Antibody replacements against a Chloroflexota helix-turn-helix protein

The target, a helix-turn-helix type 11 domain-containing protein from Chloroflexota (possibly one domain of it): MPYERAREIEQRFNRVVDILEKTRLNSKQLALELGTSRPTAQRIITELRIRGYKIRSVWDESGWGYELVGKRKTMGRYERH

The starting antibody Fv: VH: EVQLQESGPSLVKPSQTLSLTCSVTGDSIKNHFWSWIRKFPGNKLEYMGYIFNPARTNYHPSLKSRISITRDTSKNQYYLQLNSVTTEDTATYYCARLSKGYWGQGTSVTVSS VL: DIVLTQSPATLSVTPGDSVSLSCRASQSIFEELHWYQQKSHESPRLLIKYASESVSGIPSRFSGSGSGTDFTLSINSVETEDFGMYFCQQIDSLPLTFGGGTKLEIK

Structure prediction before any mutation:
């Protein structure tokens, strides 16, 4: 079903944003949380960056991961951080 | 305060192996990404690779066949081994903690007959 | 490999001038760019992280801007201690790469 698949994809984006607002995750952890492959998790991160979310690569004691630091302001919308 | 110090030979002959040590104080090397970087004559920088733990290393593709980065957590040291050196490996070698701005002073290595 | 092209190669200025140094990436690296300063016989010093974030202990006259492929390091009112080499580094993808550098020298 096209509508069901589009809704499922959007729910994954929202879930990734919700998780990253609370914590850092590496690509392996993110894939586990979403029930998907690591390449798919990386594509979701890339798509969120294209949509204006400020997601940075972090290299720390937990390994290579991602951190959400904000979203670029769009017309008529509030900026987060 | 985290400090890094490189040590090793200043002169190595072609075809030999270059071996360098980075001594780290102020933090444990068990955590974080620990890097080797070199600066060629002419001020060009090359990121050679990193070690996160013994099973997670990454090497610049041009060096992958002859580079090894290892560590000894009991000494809080990590190491560079570069095999089969040529005069093109003449450079200042730095150890550094990735993305934190902590670099050693650098050690100058000349590869010459 | 992501190529970072810095320009100009050399920038000659008088103390008190304000300057801008350019770094251009061969593909989008979003904001995954750091700036370093290296003076003669010293190790590199991190100036700016993630294109525009300040680093503790770095004078406020240093600032960074840009995203995607075009990045700028600005120095307001250059001081004599600022002369030296400036490098950009991308941390978006492996292998990590540096730009070719800009030499800031006294006019």
């Amino acid at each position: 079903m096209p509508y069901e698949r589009a809704r499922e994809i959007e729910q994954r984006f929202n879930r990734v944003v919700d998780i990253l607002e609370k914590t850092r995750l590496n690509s392996k952890q993110l894939a586990l949380e979403l029930g998907t492959s690591r390449p798919t998790a990386q594509r979701i991160i890339t798509e969120l960056r294209i949509r204006g979310y400020k997601i940075r690569s972090v290299w720390d004691e937990s390994g290579w991961g991602y951190e959400l630091v904000g979203k670029r302001k769009t017309m008529g919308r509030y900026e987060r951080h | 305060e985290v400090q890094l110090q490189e040590s090793g030979p200043s002169l190595v002959k072609p075809s030999q192996t270059l071996s360098l040590t980075c001594s780290v104080t102020g933090d444990s090397i068990k955590n974080h990404f620990w890097s080797w970087i070199r600066k060629f004559p002419g001020n060009k920088l090359e990121y050679m690779g990193y070690i996160f733990n013994p099973a997670r290393t990454n090497y610049h593709p041009s060096l992958k066949s002859r580079i090894s980065i290892t560590r000894d957590t009991s000494k809080n040291q990590y190491y560079l081994q570069l095999n089969s050196v040529t005069t093109e490996d003449t450079a200042t070698y730095y150890c550094a903690r990735l993305s934190k701005g902590y670099w050693g002073q650098g050690t100058s290595v000349t590869v010459s007959s | 490999d992501i190529v970072l092209t810095q320009s100009p190669a050399t920038l000659s200025v008088t103390p008190g001038d304000s300057v801008s140094l350019s770094c251009r990436a061969s593909q989008s690296i979003f904001e995954e760019l750091h700036w370093y300063q290296q003076k003669s016989h010293e190790s590199p010093r991190l100036l700016i992280k993630y294109a525009s974030e300040s680093v503790s202990g770095i004078p406020s006259r240093f600032s960074g801007s840009g995203s995607g492929t075009d990045f700028t390091l600005s120095i307001n009112s250059v001081e004599t201690e600022d002369f030296g080499m400036y490098f950009c580094q991308q941390i978006d993808s492996l292998p990590l790469t540096f730009g070719g550098g800009t030499k800031l020298e006294i006019k």

Binder residues are marked HC (heavy chain) or LC (light chain) and numbered sequentially along each chain; unmarked residues belong to the target. All structures came from modelling, and all effects on binding were predicted from those models, not measured.

The site spanned helical R49, strand residues R56, S57, W59 and W64, and a loop carrying E61 and G63. The heavy chain met the loop, the light chain met both arginines, and the two converged on W59. Each candidate made one replacement in the template, the best design up to that point, and was compared with it.

1. HC F52->H ranked worse. The phenylalanine, in CDR-H2, had rested against E61 and G63, whereas the histidine candidate could not be placed reliably. A smaller, more polar ring may cover this loop less well.

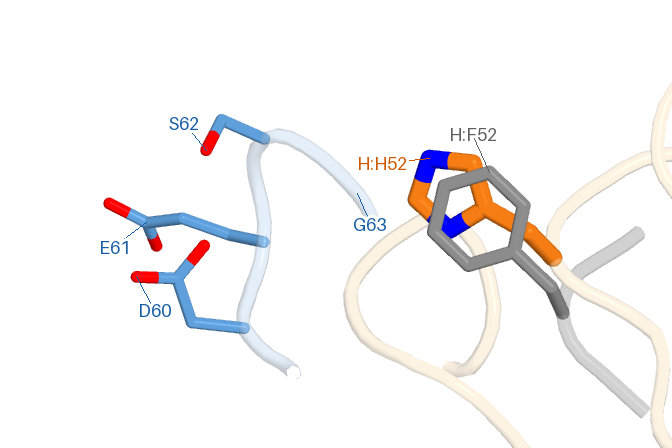
HC F52->H beside target residues D60 to G63, with the old side chain gray, the new one orange and the target's residues blue. In every panel, a dashed line is a polar contact in that particular model; the text goes by what most predictions agree on, which may be fewer bonds.

2. With HC Y50->M, predicted binding was weaker. This CDR-H2 tyrosine had leaned on W59, and its replacement left the binding geometry uncertain. Flexible methionine probably offers tryptophan a poorer surface than a rigid ring does.

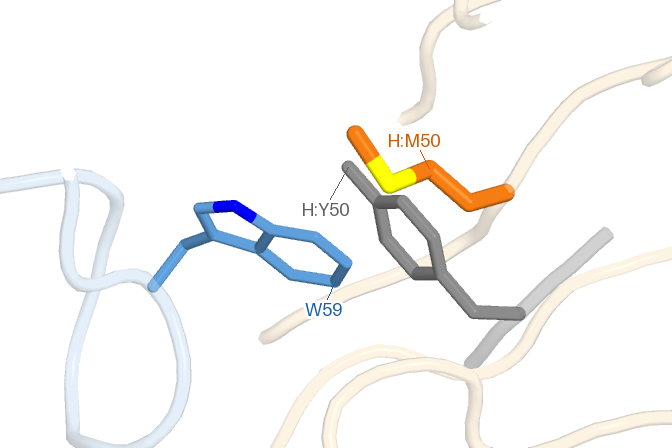
HC Y50->M next to target W59.

3. LC Y50->G ranked far lower. In CDR-L2, the tyrosine had lain against R56 and hydrogen-bonded to the S57 backbone. No dependable complex emerged with glycine, which has no side chain to do either job.

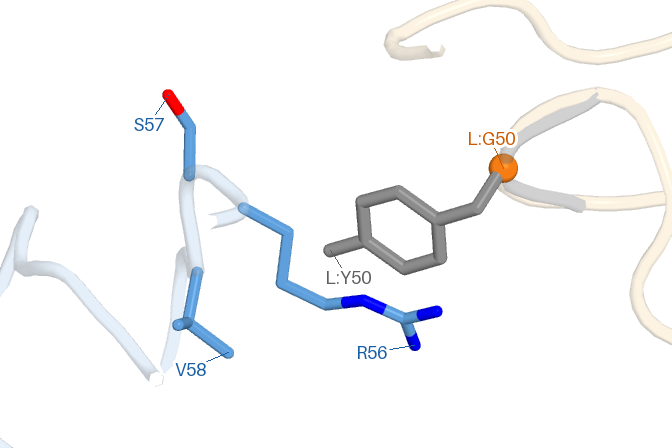
LC Y50->G overlaid on the template's pose, with target R56, S57 and V58.

4. LC E32->W was predicted to diminish binding greatly. The CDR-L1 glutamate had touched R49, R56 and S57, forming a salt bridge with R49 and a hydrogen bond to the S57 backbone. The candidate's placement was unresolved, plausibly because a bulky, neutral ring does not suit this polar, positively charged spot.

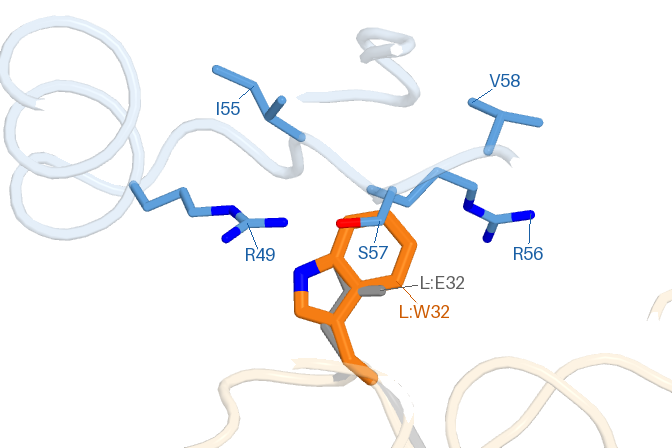
LC E32->W superimposed on the template's pose, near target R49, R56 and S57.

5. Predicted binding was much weaker with LC Y50->V, and no trustworthy arrangement was found. Valine restored some of the hydrophobic bulk that glycine lacked, but it likely had too little reach for R56, and it has no hydroxyl to offer the S57 backbone.

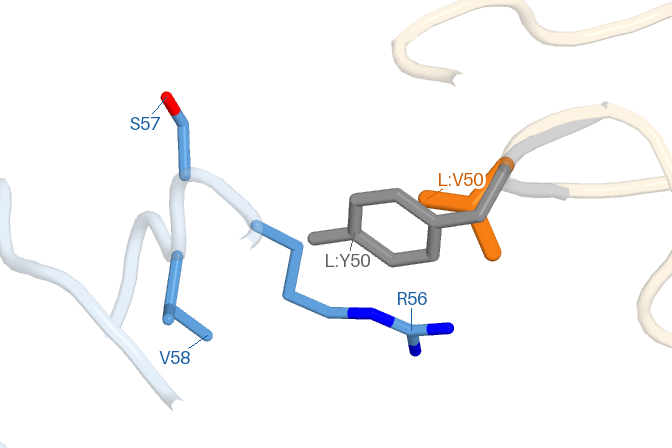
LC Y50->V laid onto the template's pose, beside target R56, S57 and V58.

6. HC F52->P ranked lower than the template. The model gave no clear counterpart to the old contacts with E61 and G63. Proline lacks a projecting aromatic face and restricts the backbone, either of which could have unsettled CDR-H2.

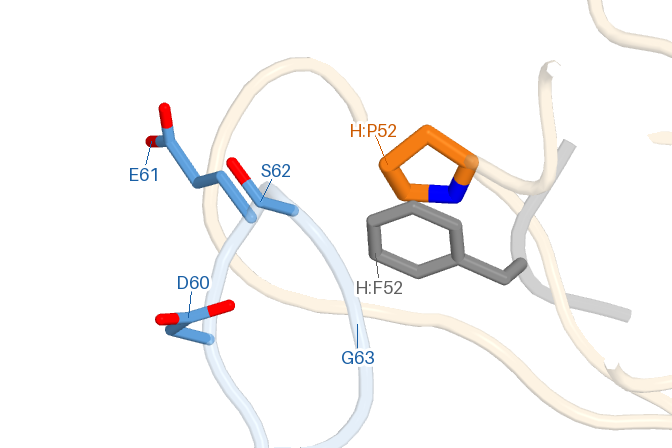
HC F52->P alongside the target loop from D60 to G63.

7. HC F52->Y was predicted to diminish binding. Tyrosine preserved the ring that had met E61 and G63, yet the complex was modelled without confidence. Aromaticity alone was apparently insufficient, and the extra hydroxyl may have been hard to accommodate.

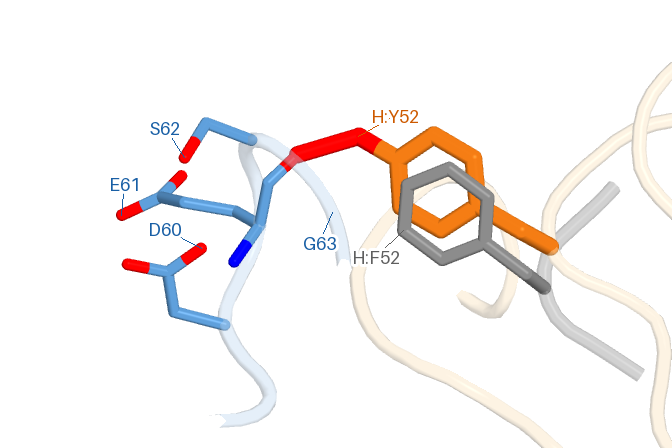
HC F52->Y with target D60, E61, S62 and G63.

8. The candidate carrying HC F52->S ranked worse and had no settled position on the target. Small, polar serine could hardly cover E61 and G63 as the ring had. Together, the replacements here suggested a preference for phenylalanine's particular shape and nonpolar surface.

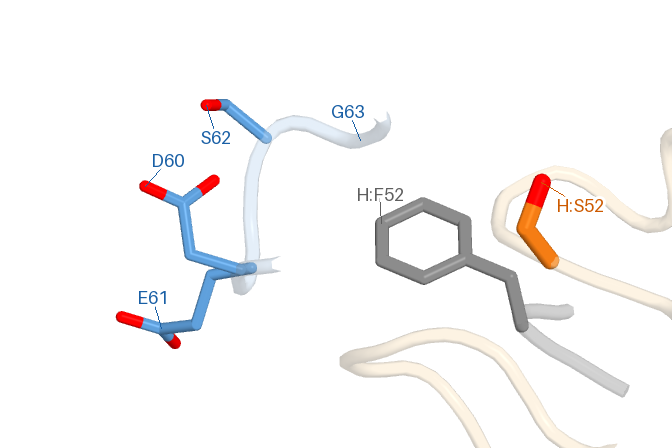
HC F52->S facing target residues D60 to G63.

9. LC E53->R ranked far worse. The CDR-L2 glutamate had formed a salt bridge with R56, and the new candidate yielded no reliable complex. Reversing the charge presumably turned that attraction into repulsion.

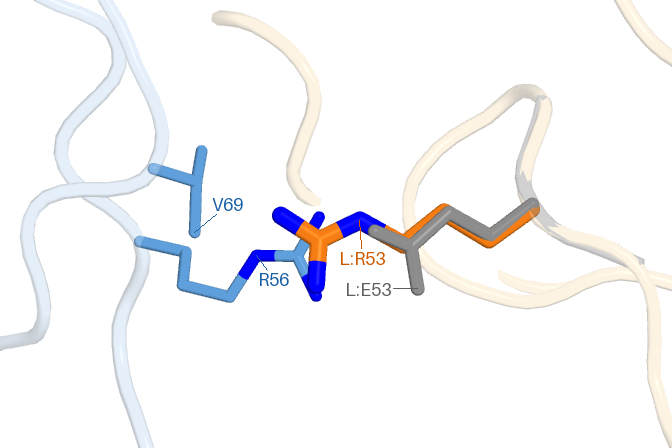
LC E53->R placed on the template's pose, with target R56 and V69.

10. Predicted binding was weaker after HC F33->W. This CDR-H1 phenylalanine had nestled against W59, G63 and W64. With tryptophan the docking was uncertain, perhaps because the larger ring crowded an already close fit.

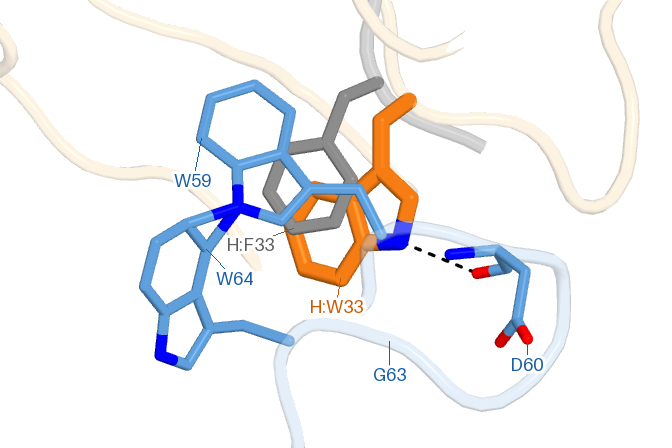
HC F33->W among target W59, D60, G63 and W64.

11. LC E32->D ranked better and became the template. Aspartate kept the R49 salt bridge, the hydrogen bond to the S57 backbone and the packing on S57, while giving up packing on R49 and R56. Meanwhile, LC I91 in CDR-L3 gained backbone hydrogen bonds to S57 and W59 and came to rest against W59. Shortening the acid by one carbon may have let CDR-L3 approach the target strand without sacrificing the charge pair.

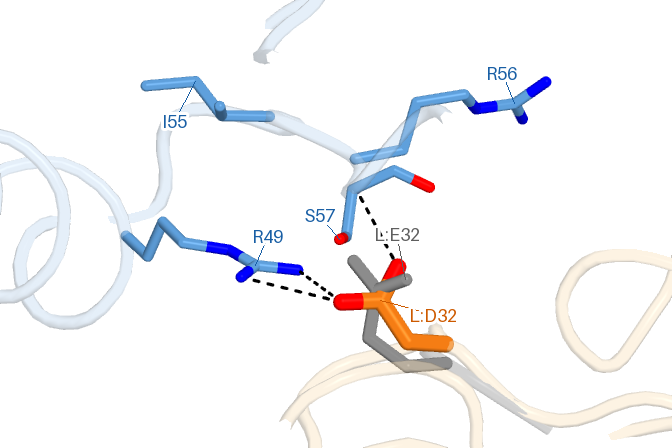
LC E32->D near target R49, I55, R56 and S57.

12. LC D92->W ranked far lower than the new template. The CDR-L3 aspartate had supplied a second salt bridge to R49, and the tryptophan candidate could not be positioned with confidence. Charge and size changed together, but one plausible cause was too much bulk so close to the target strand.

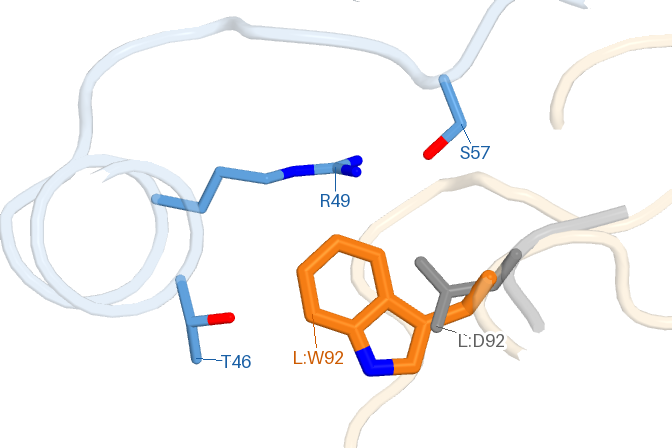
LC D92->W with target T46, R49 and S57.

13. LC L96->M was predicted to diminish binding. Methionine still touched W59, as the CDR-L3 leucine had, and LC D32 gained a hydrogen bond to S57. However, HC L98 in CDR-H3 lost its contact with W59, and LC I91 lost its backbone hydrogen bond to S57. Leucine's branched shape may have helped organize the surrounding residues.

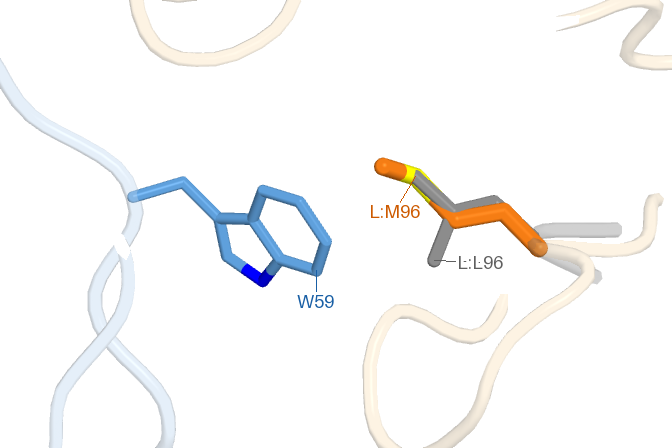
LC L96->M beside target W59.

14. With LC L96->D, predicted binding was far weaker and the interface poorly defined. A short, charged side chain took the place of leucine's nonpolar contact with W59. Burying a carboxylate there would probably cost hydration with little in return.

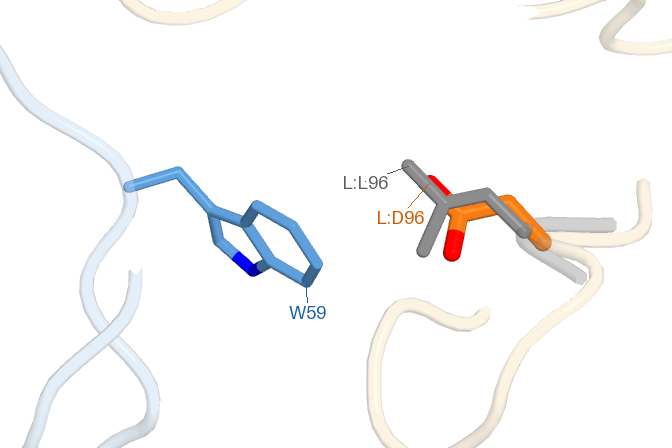
LC L96->D overlaid on the template's pose, next to target W59.

15. LC Y50->D ranked much worse, with no convincing placement. An acid might seem a natural partner for R56, but aspartate, like glycine and valine, probably could not reproduce tyrosine's combination of broad packing and a hydrogen bond reaching the S57 backbone.

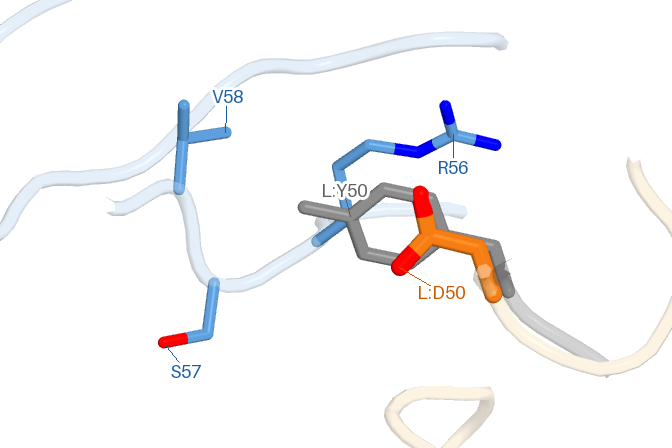
LC Y50->D superimposed on the template's pose, with target R56, S57 and V58.

16. Predicted binding was stronger with LC D92->I, which was carried forward alongside LC E32->D. Isoleucine gave up the R49 salt bridge and only grazed R49, S57 and W64. Nearby, LC F30 gained contact with T46 and LC D32 gained a hydrogen bond to S57, while LC I91 lost its backbone bond to S57. These contacts did not fully explain the gain. The second acid was apparently dispensable, which made bulk the likelier problem with tryptophan.

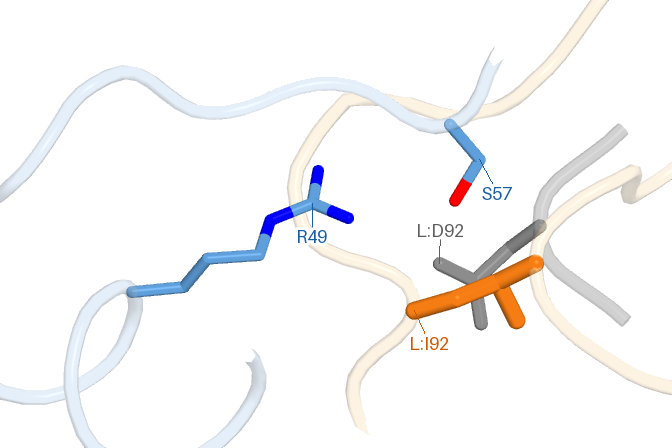
LC D92->I near target R49 and S57.

17. LC L96->K ranked lower than this updated template. Lysine still lay against W59, but HC L98 lost its contact there, as it had with methionine. Lysine's long hydrocarbon stem may explain why it retained a contact where aspartate gave no clear fit, though it did not match leucine.

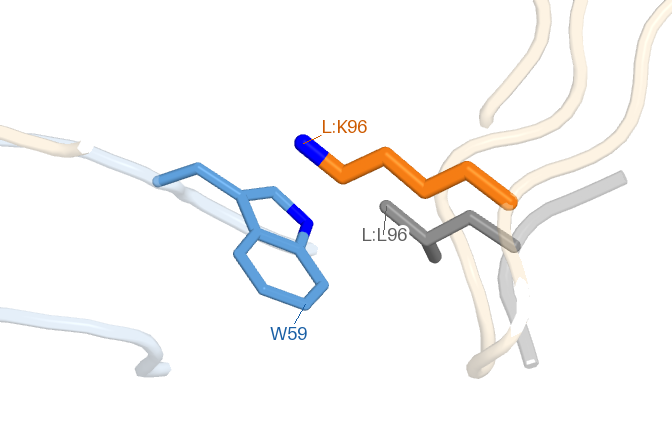
LC L96->K alongside target W59.

18. The replacement LC I91->M ranked worse. Methionine retained both the backbone hydrogen bond to W59 and the packing against it, but HC L98 again lost touch with W59. An unbranched side chain seemed to disturb the shared fit around the tryptophan even when its own contacts survived.

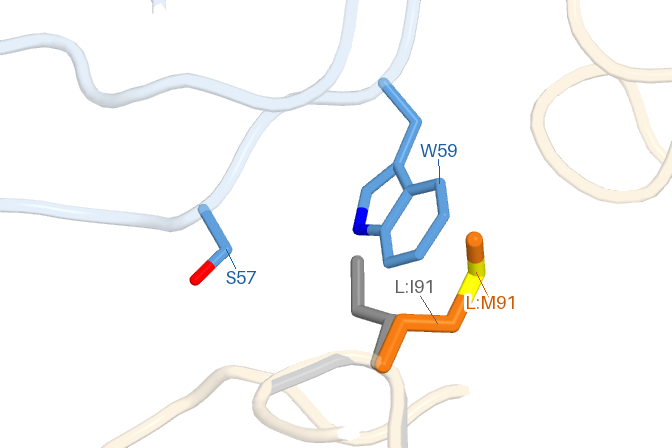
LC I91->M with target S57 and W59.

The best design overall was candidate 16, combining LC E32->D and LC D92->I. It ranked far better than the start, and its predicted interface was moderately confident.

Its sequence: VH: EVQLQESGPSLVKPSQTLSLTCSVTGDSIKNHFWSWIRKFPGNKLEYMGYIFNPARTNYHPSLKSRISITRDTSKNQYYLQLNSVTTEDTATYYCARLSKGYWGQGTSVTVSS VL: DIVLTQSPATLSVTPGDSVSLSCRASQSIFEDLHWYQQKSHESPRLLIKYASESVSGIPSRFSGSGSGTDFTLSINSVETEDFGMYFCQQIISLPLTFGGGTKLEIK

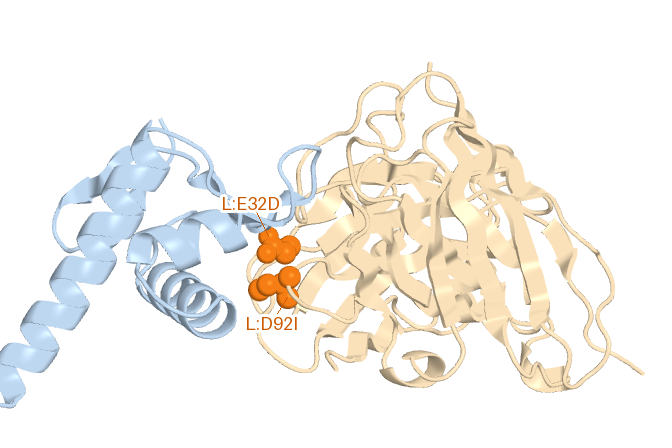
The whole final complex, with the target pale blue, the binder pale orange and the side chains that differ from the start as orange spheres.

The predictions favored a closely fitted, largely hydrophobic enclosure for W59, built from aromatic HC F33 and HC Y50 and branched HC L98, LC I91, LC L94 and LC L96. LC I91 also bonded to W59 through its backbone. Against E61 and G63, phenylalanine at HC 52 outranked every alternative tried.

On the basic side of the site, they favored a short acid at LC 32 for R49 and S57, glutamate at LC 53 for R56, and tyrosine at LC 50 for R56 and the S57 backbone. LC F30 covered T46, R49 and I50, and LC 92 did better with a medium-sized hydrophobic residue than with a second acid. HC R56 lay near the like-charged target R38, a possible liability that was not tested.

The changes to avoid, according to the predictions, were tryptophan at HC 33, LC 32 or LC 92, positive charge at LC 53, small residues at LC 50, and flexible or charged substitutes around W59. Simply touching W59 appeared to matter less than a shape that let both chains pack against it together.